# Designing a helical minibinder against an FeS cluster biogenesis domain

The target was an FeS cluster biogenesis domain-containing protein from Bacilli. Its binding site consisted mostly of loops, with small contributions from helices and a strand.

Target sequence: MELTFSDAVIQKLNHYLKADTKIVLDFDDGVGPFSDAATCTLDASFNLDFVRPDQLTDEFNDTIKSNLGTVYVKKYSKDQMNPKMVMELNPKNLTYVLKGDSGILDENVQVINLQNQ

Starting binder, 69 residues: SLLEFLFDDLLQKARKIIMEFIQAVEQGQATKKEIQRFFRKMDQLLKRFIRKLPHVLEAEIERQRRQNQ

Computation alone supplied the structures and decided whether each mutation strengthened, weakened or maintained binding. Two binder helices formed the interface. Binder L6, L10, L45 and F49 gathered around target L42, while helix 2 also ran past target Y76, D79, Q80, D101 and S102. Each variant was built on, and compared with, the best design up to that point, called the working design. Mutations always refer to the binder.

## The tip of helix 1 and the face of helix 2

The first variant was L2I, at a leucine that rested against target C40. Predicted binding was essentially unchanged, so leucine stayed. Isoleucine made the same contact, suggesting that this spot cared little about how the side chain branched.

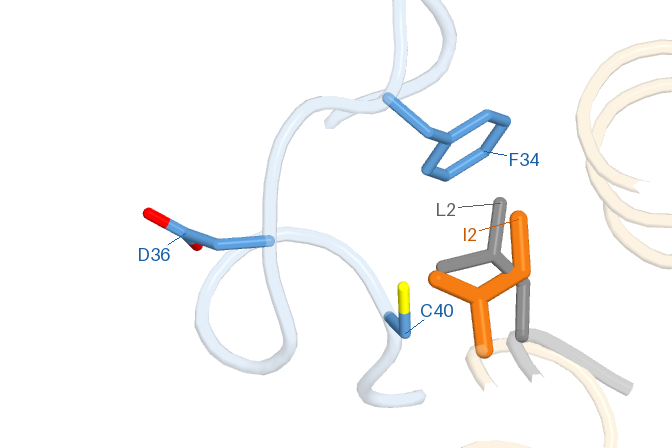
L2I near target F34, D36 and C40, with the old side chain in gray, the new one in orange and target residues in blue. Dashes in these pictures mark polar contacts in a single prediction; the text follows the consensus of the predictions, so the two can differ.

K41R+F49Q changed a helix 2 lysine that grazed target S102 and a phenylalanine that lay against target L42. The pair was predicted to diminish binding sharply, and no reliable bound arrangement emerged. A polar glutamine in the greasy cluster around L42 was the likelier cause, although the two mutations were not separated.

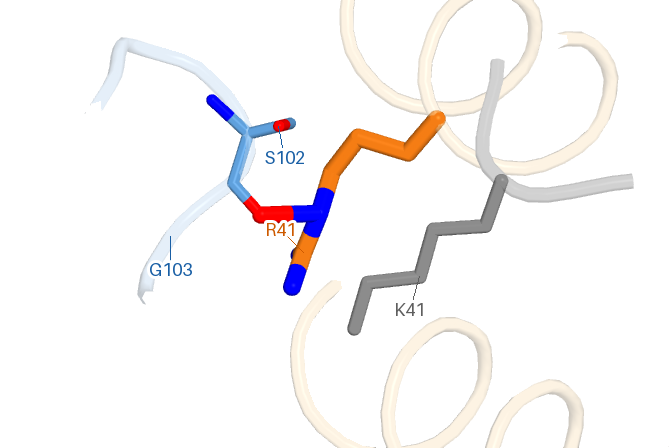
K41R beside target S102 and G103.

L2F+R40L replaced the leucine on target C40 and an arginine that only brushed target N82 and S102. This variant was expected to help binding and became the working design. Binder F2 reached target D36 as well as C40, while L40 remained in marginal contact. The larger ring may have covered more surface, but either mutation could have supplied the gain.

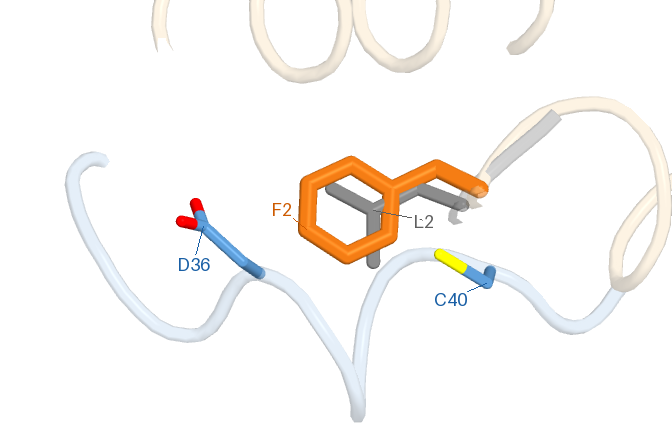
L2F with target D36 and C40.

Next came L40I+F49D, altering that lightly engaged leucine and the phenylalanine on target L42. By the model, the variant was far less likely to bind, and it could not be placed with confidence. Burying a carboxylate against a leucine is usually costly, though the isoleucine may also have contributed.

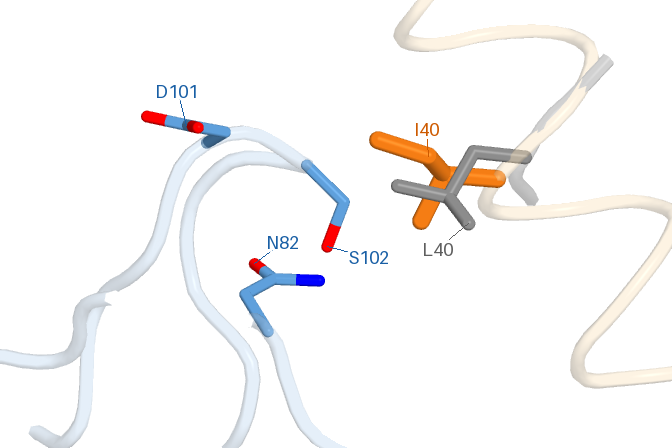
L40I near target N82, D101 and S102, with the variant overlaid on the earlier design's pose.

In L45Y+R48D, the original leucine touched target L42. The arginine lay against target F27 and Q80 and hydrogen-bonded to Q80 and the L42 backbone. Binding was predicted to be severely impaired, with no dependable complex. Aspartate lacks arginine's reach and hydrogen-bond donors, and tyrosine may have crowded L42, so either could have been responsible.

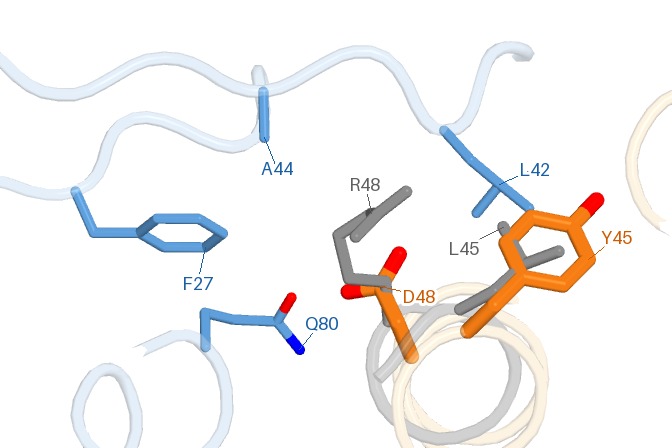
R48D and L45Y among target F27, L42, A44 and Q80, superimposed on the earlier design's pose.

## The acidic residues around the site

K13R+K47D changed a helix 1 lysine that contacted target L42 and formed a salt bridge with target D43, along with a helix 2 lysine resting on target D79. The combination was expected to hurt binding and was dropped. Binder R13 kept the salt bridge, while D47 hydrogen-bonded to target Q80 but sat close to the negative D79. That repulsion was a plausible cause, as was the loss of a salt bridge between binder R51 and target D29.

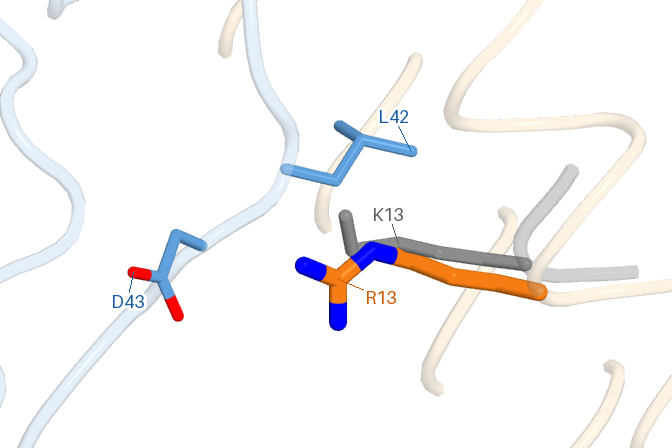
K13R next to target L42 and D43.

R37E+R51Q involved two arginines. In the working design, R37 touched target S102 and hydrogen-bonded to its backbone, while R51 paired with target D29 and leaned on target Y76. Predicted binding diminished. The new residues still touched S102 and Y76, but the hydrogen bond and salt bridge were gone. Removing positive charge probably suited this acidic surface poorly.

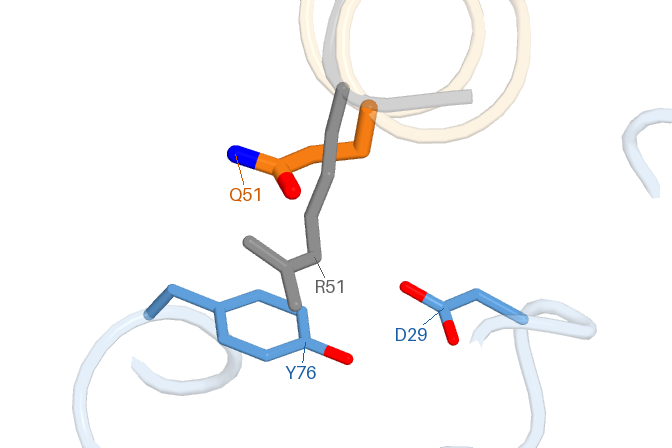
R51Q alongside target D29 and Y76.

Q36K altered a helix 2 glutamine with no consistent target contact. It was predicted to boost binding and joined the working design. The lysine formed a salt bridge with target D101. Nearby, binder K41 and Q44 engaged target S102, while R37 gave up its bond to the S102 backbone. The gain could have come from the charge pair or from this wider adjustment along the loop.

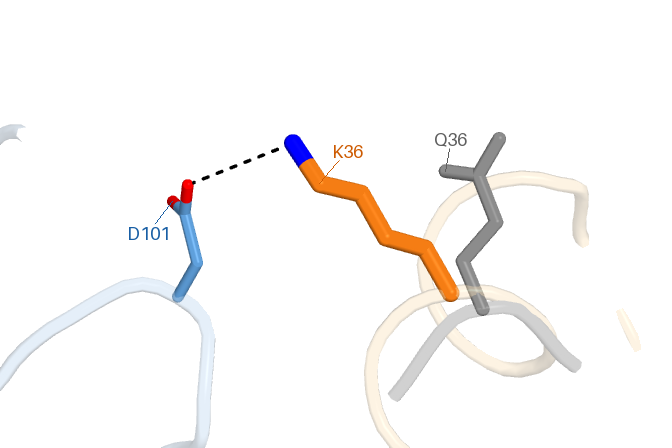
Q36K and target D101.

D9E+R37K preserved both charges. Binder D9 had touched target T41 and hydrogen-bonded to the L42 backbone, despite lying near target D43. Binder R37 now bonded to the target D101 backbone and touched S102. The model rated this variant much less likely to bind. E9 kept its hydrogen bond, but K37 lost the one to D101, and binder L6, Q44 and K52 each shed a contact. Side-chain length and shape apparently mattered beyond charge at one or both positions.

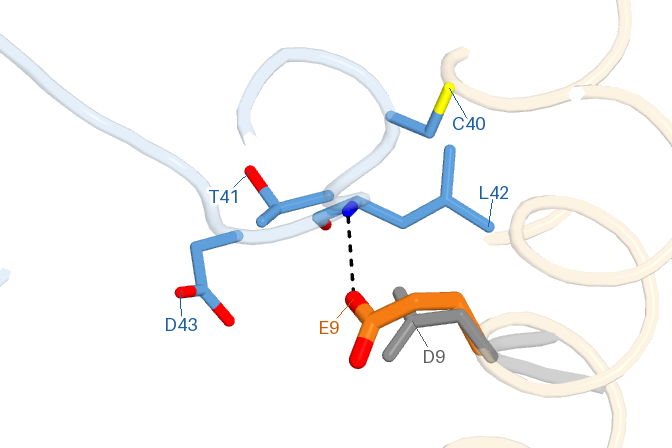
D9E against target C40, T41, L42 and D43.

## Helix 2 along the target loops

K41R+L53F changed a lysine resting on target S102 and a leucine that had no steady partner on the target. The pair was predicted to improve binding, and both mutations were carried forward. Binder R41 still touched S102, F53 made no lasting target contact, and K52 gained packing against target T41, while other small contacts disappeared. The contacts did not clearly explain the gain. Arginine's acceptance here did strengthen the suspicion that F49Q had caused the earlier K41R+F49Q loss.

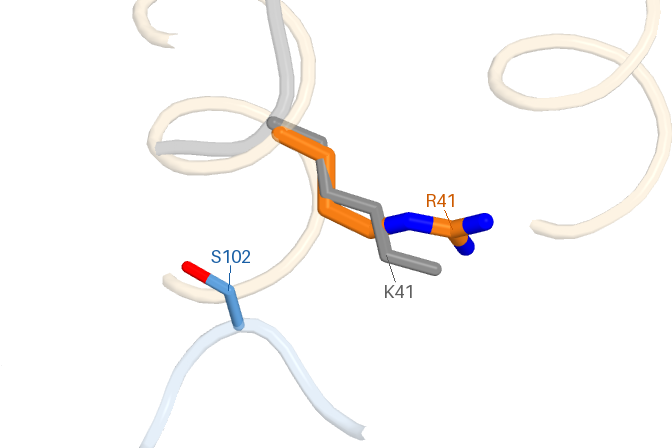
K41R at target S102.

L40V shortened a leucine that by then lay against target D101. On its own, it was expected to hurt binding badly. Valine only skimmed target N82 and S102, and binder R41 and Q44 lost their contacts with S102. Shorter reach may have loosened this region, and β-branched residues also tend to suit helices less well than leucine.

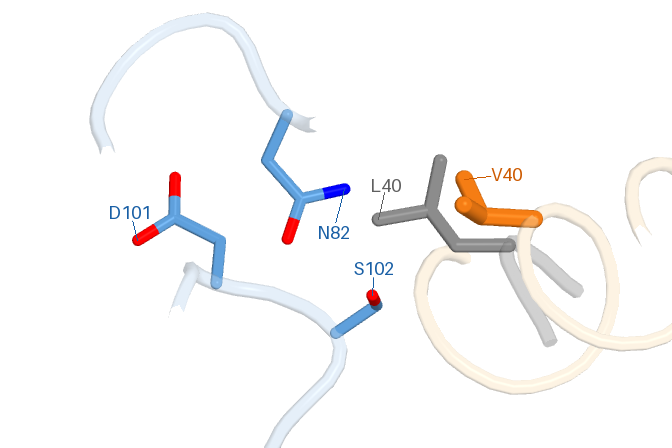
L40V near target N82, D101 and S102.

L40I+K52R changed the same leucine together with a lysine that hydrogen-bonded to the backbone of target D29, T39 and T41 and touched T39, T41 and L42. A steep drop in binding was predicted. Binder R52 retained only the T39 bond and L42 packing, suggesting that its broad head fitted the backbone pocket poorly. I40 shifted to target S102, and binder R41 and Q44 again lost that residue. The resemblance to L40V meant K52R could not take all the blame.

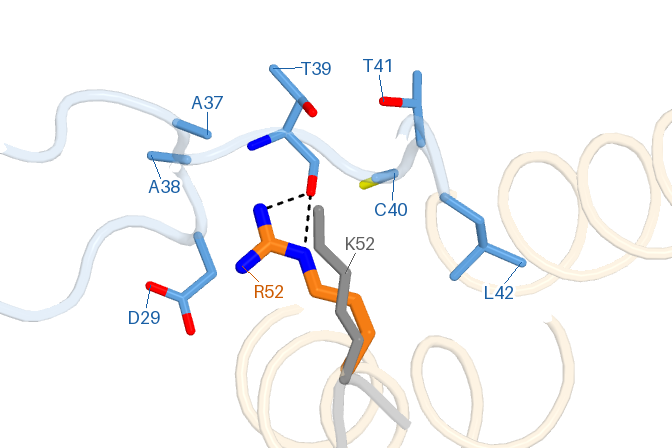
K52R surrounded by target D29, A37, A38, T39, C40, T41 and L42.

## Helix 1 along target C40 to D43

L6M replaced a leucine that contacted target L42 and shared a backbone-to-backbone hydrogen bond with target C40. By the model, binding was about as likely as before, and the working design stood. Methionine made only glancing contact with either residue, so close packing here seemed dispensable.

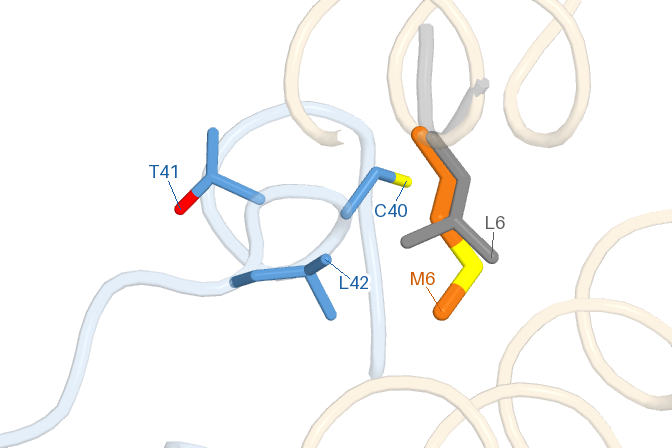
L6M beside target C40, T41 and L42.

L6I exchanged the same leucine, with its C40 and L42 contacts, for its isomer. The mutation was expected neither to help nor to hurt, and was not kept. Isoleucine preserved the backbone bond and touched both residues. Position 6 appeared to accept a range of medium-sized hydrophobic side chains.

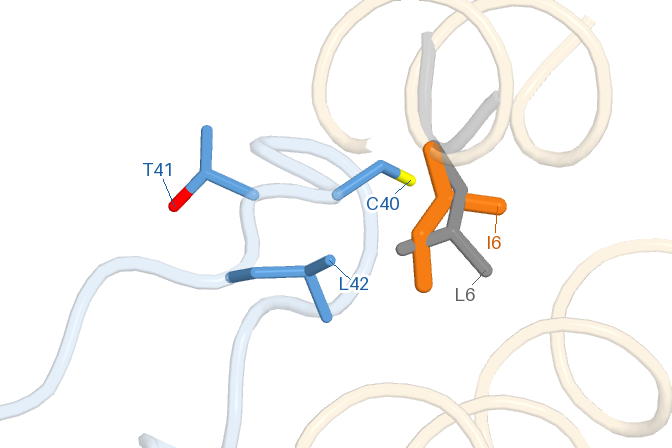
L6I with target C40, T41 and L42.

D9L+R37N replaced the aspartate bonded to the target L42 backbone and the arginine bonded to the target D101 backbone. It was predicted to impair binding greatly. N37 kept the arginine's contacts, but L9 could only pack against L42. The binder shifted, with F2 leaving target C40 and both L6 and K13 leaving L42. This suggested that D9 helped hold helix 1 in place, enough to outweigh repulsion from target D43, though R37N was not ruled out.

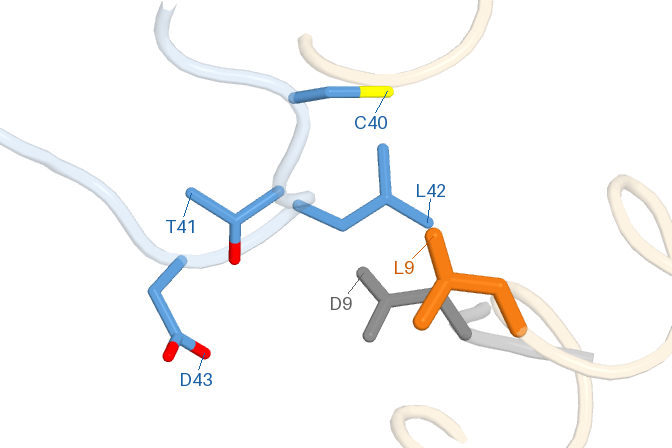
D9L near target C40, T41, L42 and D43.

## Polar contacts along helix 2

K36I removed the lysine paired with target D101. Predicted binding held roughly steady, and lysine was retained. Isoleucine made no regular target contact, so the salt bridge was apparently optional in this design and may not have been the whole reason Q36K helped.

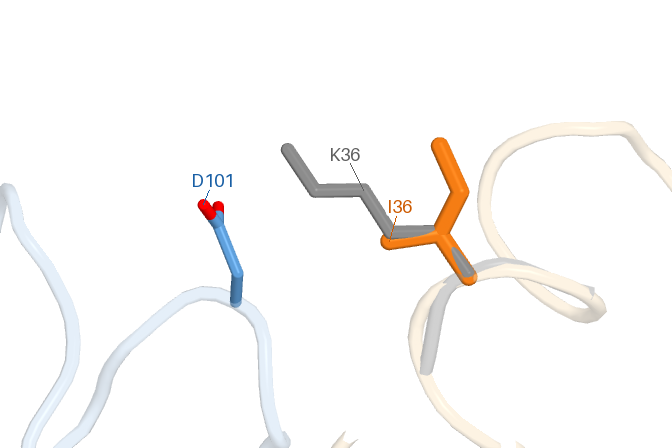
K36I opposite target D101.

D9F+Q44Y put aromatic rings at two polar positions. Binder D9 had bonded to the target L42 backbone, while Q44 touched target Q80 and made hydrogen bonds with Q80, the M81 backbone and S102. The variant was far less likely to bind, by the model, and yielded no trustworthy docked structure. Either bulky ring could have disrupted closely fitted hydrogen bonds.

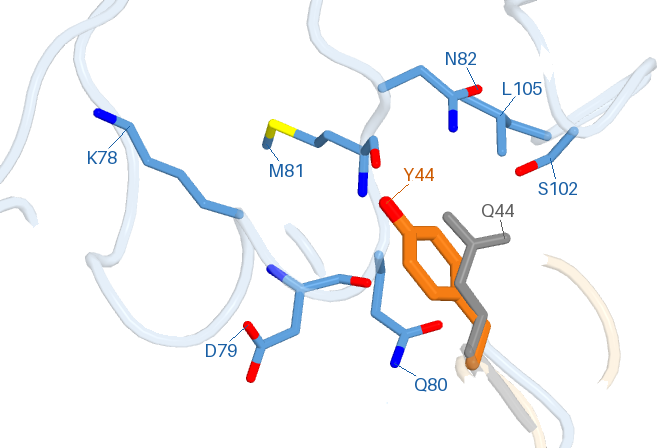
Q44Y among target K78, D79, Q80, M81, N82, S102 and L105, overlaid on the earlier design's pose.

R51Q alone replaced the arginine that formed a salt bridge with target D29 and both touched and hydrogen-bonded to target Y76. It was predicted to diminish binding and was discarded. Glutamine kept only the packing on Y76, pointing to the value of arginine's polar contacts. This mutation might therefore have accounted for the earlier R37E+R51Q result by itself.

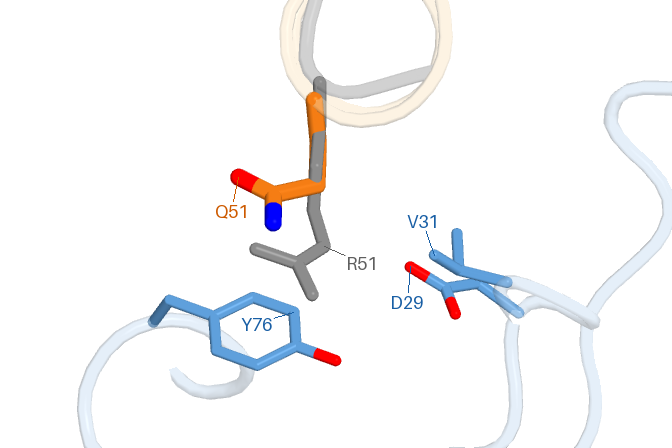
R51Q with target D29, V31 and Y76.

## What this target wants from a binder

The best design carried L2F+Q36K+R40L+K41R+L53F. It had a confidently modelled interface and was predicted to bind far better than the starting design.

Final sequence: SFLEFLFDDLLQKARKIIMEFIQAVEQGQATKKEIKRFFLRMDQLLKRFIRKFPHVLEAEIERQRRQNQ

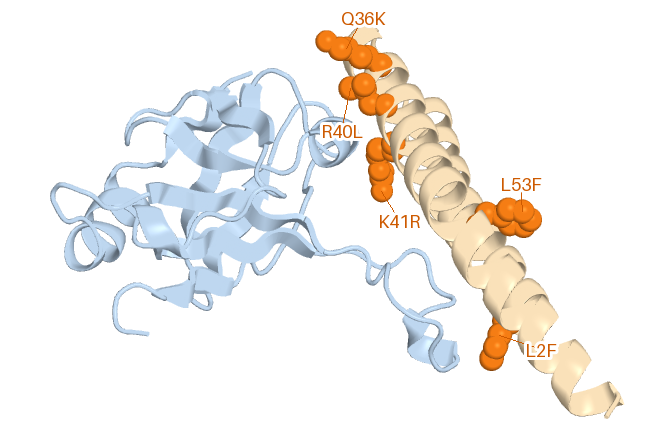
The final complex, with the target in pale blue, the binder in pale orange and side chains that differ from the start as orange spheres.

The predictions favored a hydrophobic cluster around target L42, supplied by binder L6, L10, L45 and F49. Position 6 tolerated methionine or isoleucine, whereas variants with a polar residue at 49 or tyrosine at 45 fared very poorly. Position 2 suited a hydrophobic side chain against target C40.

Around that cluster, they favored precisely sized polar residues: binder D9 and R48 at the target L42 backbone, Q44 between target Q80 and S102, and K52 at the backbone of target D29, T39 and T41. These positions were only changed in paired mutations, so their individual importance remained an inference.

Single mutations gave firmer support for leucine at binder position 40, beside target D101, and arginine at 51, against target D29 and Y76. Positive residues at binder positions 13, 37 and 47 suited the acidic surroundings, while 36 accepted lysine or isoleucine. Overall, the predictions argued against acidic residues at 37, 47, 48 or 49, β-branching at 40, aromatic bulk at 9 or 44, and assuming that a swap is harmless because it preserves charge.